# A nanobody on a DUF5666 domain

The surface this nanobody covers is a largely hydrophobic patch of helix, strand and loop on a DUF5666 domain-containing protein from unclassified candidate division NC10. Every structure and every statement about binding here comes from computational prediction, not measurement.

Target sequence: MQTSRQVMGMVTSVDLEAGHVRVKEDDASFCTLCCGGETHIFGEEEPLVLGGLQPGDYVRSECVTAEDGRLVASKIVLLRPAWRILESPEM

Starting nanobody: QVQLQESGGGLVQAGGSLRLSCAASGSISSNFFLGWYRQAPGKQRELVAVIGQGHTHYADSVKGRFTISRDNAKNTVYLQMDSLRPEDTAVYYCNAIDVLNLKKSYWGQGTQVTVSS

Numbering runs sequentially along each chain and follows no antibody scheme. At the start, the binder's CDR loops and framework gather around target W83, I85 and L86, reaching out to target Q54, P55, M10, T12 and M91. All edits are in the binder, and each mutant is built on and compared with the incumbent, the best design so far.

## Around target W83 and L86

Which label fits H57E: beneficial, detrimental, or neutral?

Result: Detrimental, by prediction. Binder H57, in CDR2, rests against target W83, whereas the glutamate mutant has no reliable placement on the target. Losing the ring and bringing negative charge near target E87 could both contribute.

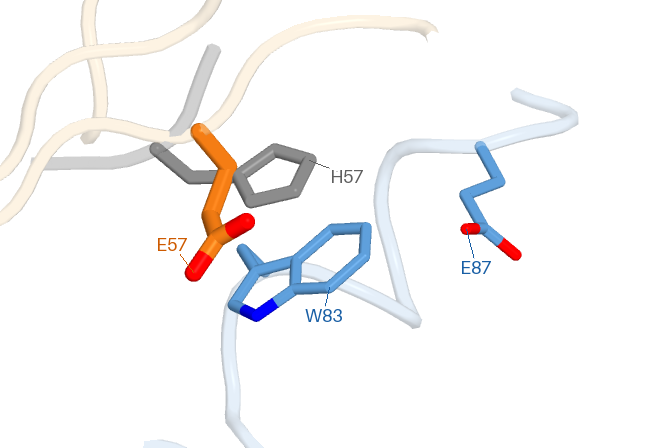
H57E beside target W83 and E87, with the old side chain gray, the new one orange and target residues blue. Throughout, dashed lines are the polar contacts of just the one model drawn; a bond that most other predictions lack is treated as absent in the text.

Does F33T disrupt the binder's association with the target?

Result: Yes, predicted association weakens. In CDR1, binder F33 spans target Q54, A82 and L86, while threonine reaches only L86. Binder V50 picks up target W83, but binder L100 loses target M10. A small side chain probably cannot cover what the ring does.

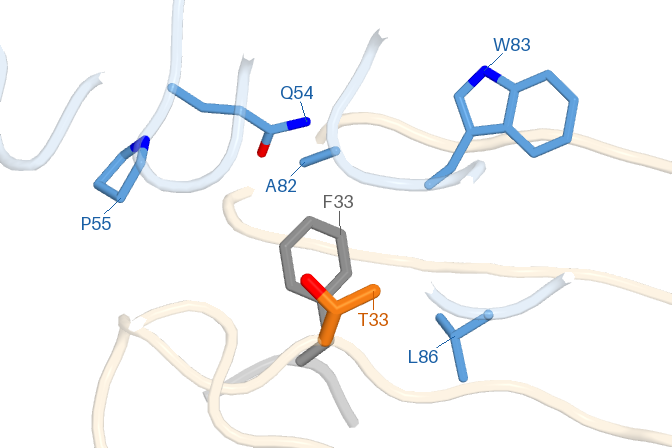
F33T with target Q54, P55, A82, W83 and L86.

Is the combination of N31I, F33L and G52D harmful or helpful to the complex?

Result: Harmful in the model. Binder N31, in CDR1, grazes target T12 and P55, and isoleucine has no lasting contact. Binder L33 keeps target A82 and L86 and swaps Q54 for I85. In CDR2, binder D52 hydrogen-bonds to target Q54, which glycine only brushes. Some packing appears elsewhere, though binder L100 again loses target M10. New contacts do not guarantee a better design, and no single edit can be blamed.

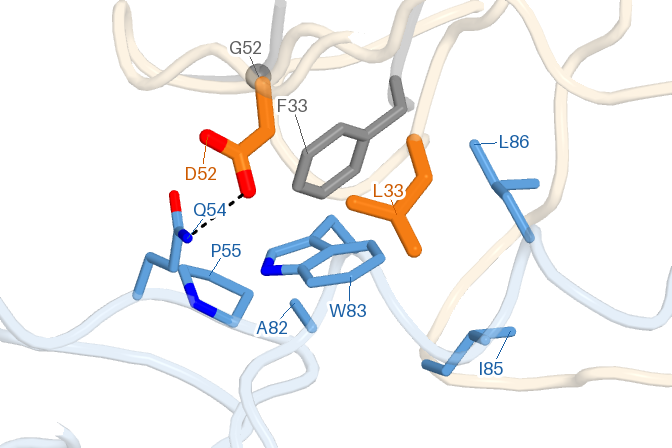
F33L and G52D with target Q54, P55, A82, W83, I85 and L86.

## Beside target M91 and W83

Is I97W beneficial, detrimental, or neutral?

Result: Detrimental, as computed. Binder I97, in CDR3, lies against target L86 and M91. With tryptophan, the model finds no dependable arrangement of the complex, which suggests too little room for so large a ring.

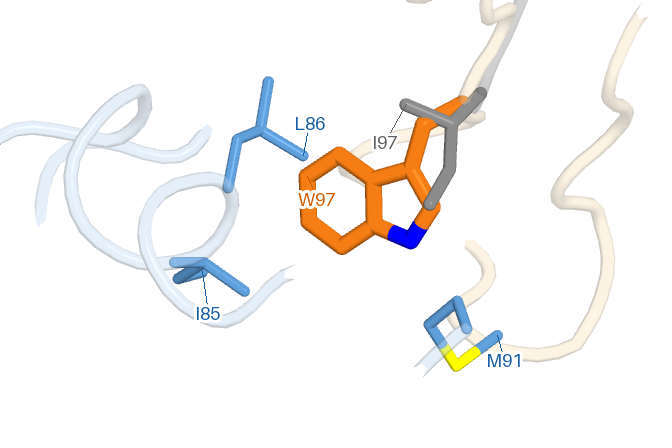
I97W with target I85, L86 and M91.

Does I97V disrupt association with the target?

Result: No, predicted association is about the same, and the incumbent stays. Valine keeps target L86 and gives up M91. The position appears to tolerate losing a carbon while the side chain remains branched and hydrophobic.

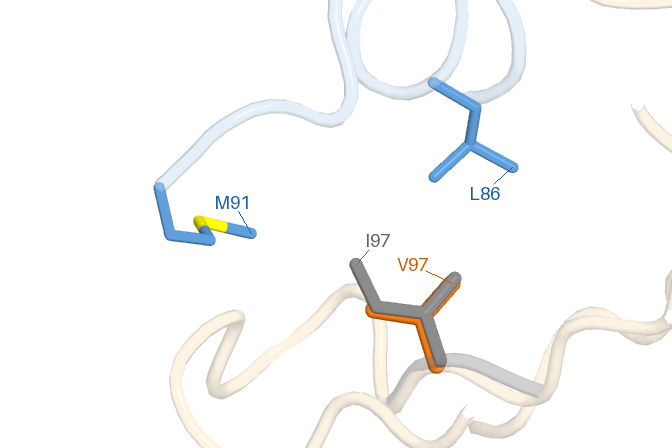
I97V with target L86 and M91.

Is H57F harmful or helpful to the complex?

Result: Harmful, the prediction says. Phenylalanine sits against target W83 just as histidine does, so the contacts do not explain the decline. Evidently a ring alone is not enough to replace binder H57.

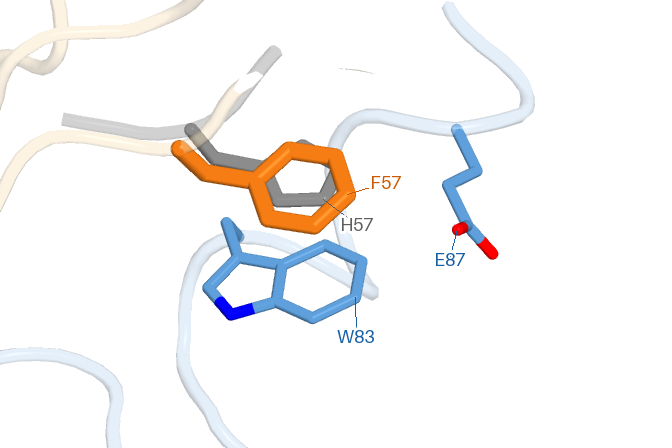
H57F with target W83 and E87.

## Across the CDR loops

Which label suits G52E, I97D and L100F together: beneficial, detrimental, or neutral?

Result: Strongly detrimental in the prediction. The incumbent's G52 skims target Q54, its I97 meets target L86 and M91, and its L100, in CDR3, covers target M10 and T12. The mutant cannot be placed with confidence. Aspartate among hydrophobic neighbors is a plausible cause, but the edits are not separated.

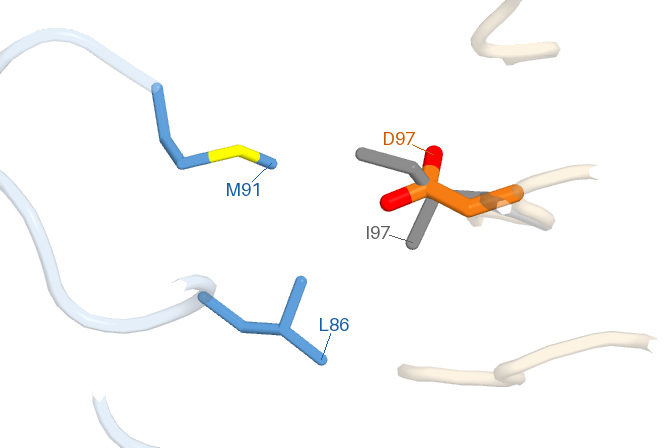
I97D with target L86 and M91, the mutant laid onto the earlier design's pose.

Do N31S, F33K and Q53L disrupt association with the target?

Result: Yes, modelled association suffers. Binder S31 loses asparagine's light touch on target T12 and P55, and binder L53, in CDR2, loses glutamine's packing against P55. Binder K33 hydrogen-bonds to target Q54 and retains L86, but not A82. One polar link may be poor compensation for the lost packing.

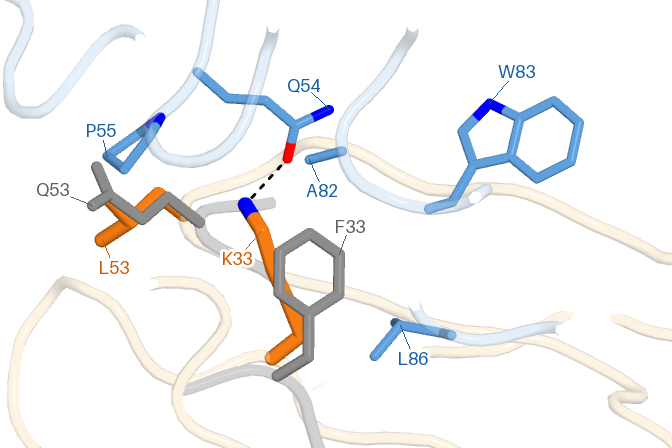
F33K and Q53L with target Q54, P55, A82, W83 and L86.

Are F33Q, H57L and V99Y together harmful or helpful?

Result: Very harmful, as modelled. Binder F33 and CDR3 residue V99 both touch target L86, while binder H57 touches target W83. Replacing all three leaves no trustworthy pose, perhaps because the hydrophobic center is reshaped from several sides at once.

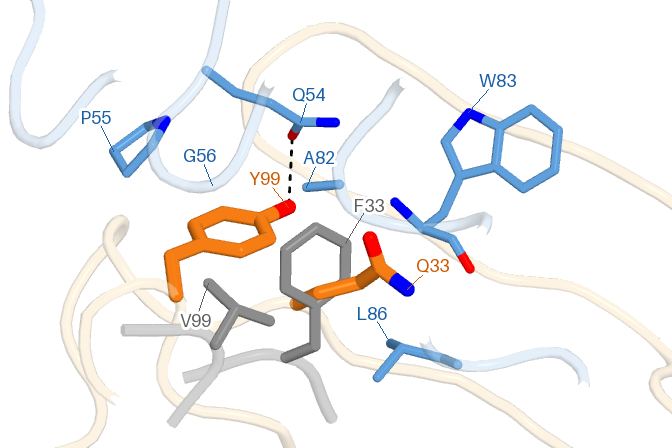
F33Q and V99Y with target Q54, P55, G56, A82, W83 and L86.

Is the set H57R, I97Q and L100R beneficial, detrimental, or neutral?

Result: Detrimental, by a wide predicted margin. The original residues cover target W83, L86, M91, M10 and T12, and the mutant's position on the target is uncertain. Charged and polar groups probably suit these mostly nonpolar partners badly, though their separate effects are unknown.

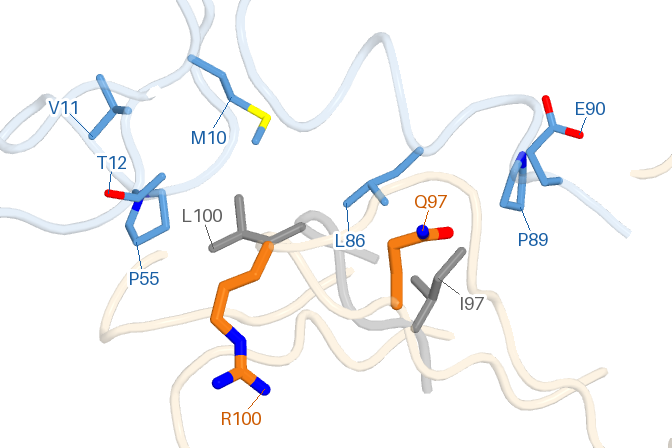
L100R and I97Q with target M10, V11, T12, P55, L86, P89 and E90.

## Along target Q54 and P55

Do G52M, Q53K and H57S disrupt association with the target?

Result: Yes, predicted association is severely disrupted. These CDR2 edits replace the residues facing target Q54, P55 and W83, respectively, and no convincing pose emerges. Losing binder H57 is a reasonable suspect, given the single edits there, but the other two may contribute.

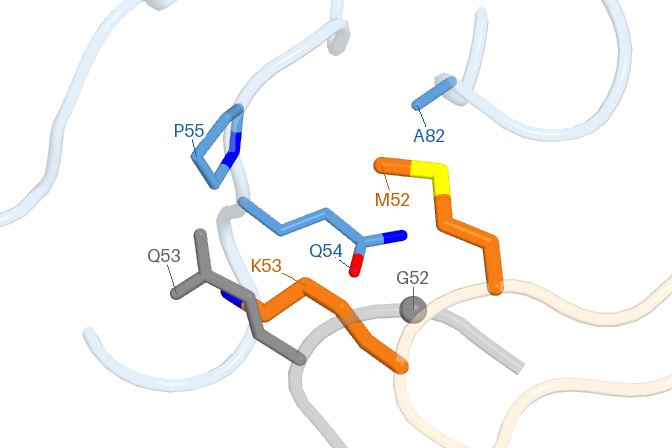
Q53K and G52M with target Q54, P55 and A82.

Is G52F harmful or helpful to the complex?

Result: Harmful, according to the computation. Binder G52 makes only glancing contact with target Q54, and with phenylalanine the docking becomes uncertain. A bulky, rigid ring that cannot hydrogen-bond may fit poorly beside this polar residue.

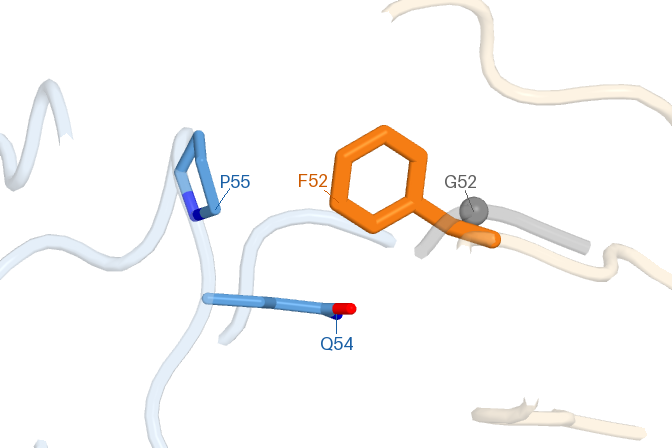
G52F with target Q54 and P55.

Which label fits S30I, G52Q and Q53G together: beneficial, detrimental, or neutral?

Result: Beneficial in the prediction, and this mutant becomes the incumbent. Binder Q52 hydrogen-bonds to target Q54 and to the backbone of target P55, and also packs against P55. Binder G53 gives up its own P55 contact, and binder F33 leaves target Q54. Binder position 30, in CDR1, has no steady contact before or after. Glutamine's flexible, neutral amide seems well matched here, but the gain belongs to the three edits together.

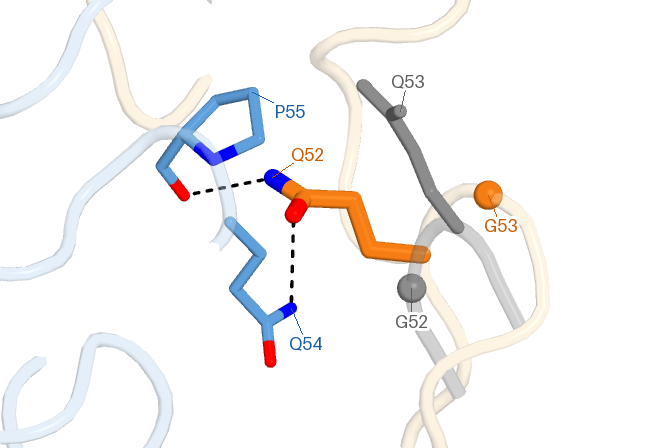
G52Q and Q53G with target Q54 and P55.

Does N31T disrupt association with the target?

Result: No, predicted association is promoted, and the edit joins the incumbent. Where asparagine only grazes target T12 and P55, threonine settles against P55, and binder V99 gains target I85. Its short, branched side chain may fit the proline ring well. Isoleucine and serine make no such contact, though both come with other edits in an earlier background.

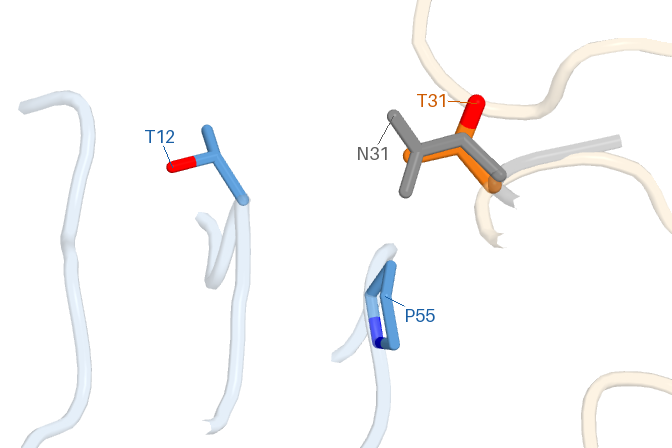
N31T with target T12 and P55.

## Near target G51 and D57

Is H55R harmful or helpful to the complex?

Result: Very harmful, by prediction. In the incumbent, binder H55 of CDR2 hydrogen-bonds to the backbone of target G51 and packs against target G52 and Q54. Arginine keeps Q54, hydrogen-bonds to it and forms a salt bridge with target D57, but leaves both glycines. Binder Q52 shifts its packing from target P55 to Q54. Binder L47 and V99 lose target L86 and I85, respectively, although binder I97 gains L86. The longer side chain may disturb the surrounding fit more than its salt bridge repays.

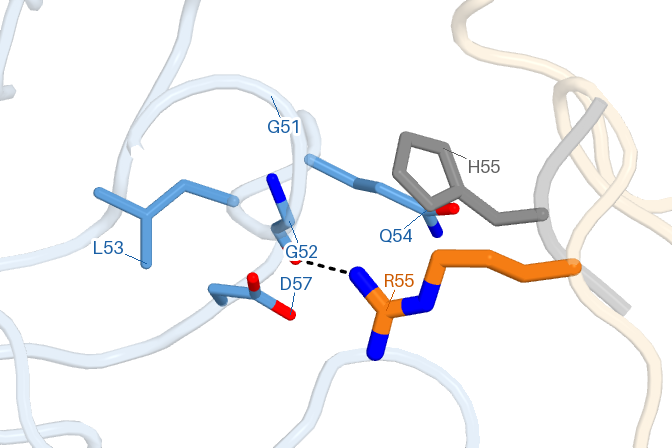
H55R with target G51, G52, L53, Q54 and D57.

Are F33L, H55R and K103S together beneficial, detrimental, or neutral?

Result: Detrimental, as computed, so the incumbent stays. Binder F33 now touches target A82, W83 and L86, and leucine drops A82. Binder R55 again pairs with target D57, and its backbone hydrogen bond goes to target G52 in place of G51. Binder position 103, in CDR3, has no steady contact either way. Framework residue Y37 loses its hydrogen bond to the backbone of target L86, and binder Q52 loses its bond to target Q54 and its packing on P55. Again the salt bridge seems to come at the expense of existing contacts.

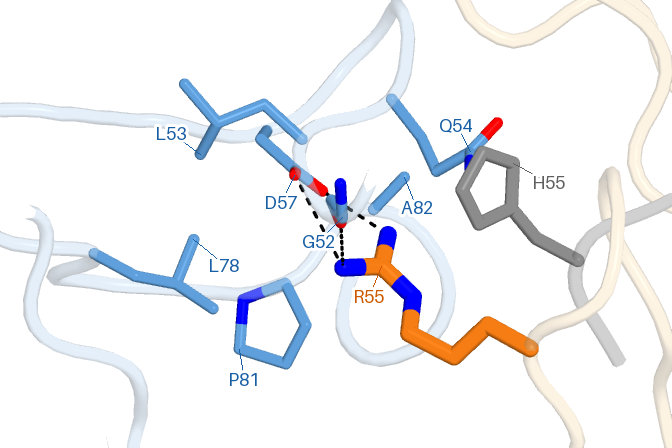
H55R with target G52, L53, Q54, D57, L78, P81 and A82.

## The whole interface

The best design carries S30I, N31T, G52Q and Q53G. It is predicted to be far better than the starting nanobody, with moderate confidence in the modelled interface.

Final nanobody: QVQLQESGGGLVQAGGSLRLSCAASGSISITFFLGWYRQAPGKQRELVAVIQGGHTHYADSVKGRFTISRDNAKNTVYLQMDSLRPEDTAVYYCNAIDVLNLKKSYWGQGTQVTVSS

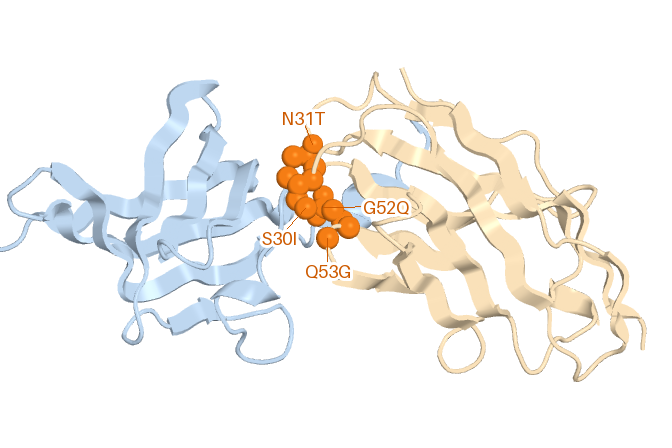
The whole final complex, with the target pale blue, the binder pale orange and side chains that differ from the start as orange spheres.

The predictions favor a binder that keeps hydrophobic cover over target A82, W83, I85 and L86. Binder F33, L47, V50, V99 and L102 supply it, with H57 against target W83 and Y37 bonded to the backbone of target L86. Phenylalanine at binder 33 and histidine at 57 outperform every mutant that replaces them. Binder 97, beside target M91, favors a modest branched side chain, isoleucine or valine, while binder L100 covers target M10 and T12.

Along target G51 to P55, the models favor neutral polar side chains that both pack and, where they can, hydrogen-bond: threonine at binder 31, histidine at 55, and glutamine at 52, which is supported only together with I30 and G53.

The predictions argue against large rings at binder 52 or 97 and against shrinking binder 33. Less directly, they disfavor charged groups on the hydrophobic patch. They also argue against arginine at binder 55, even though it offers a salt bridge to target D57.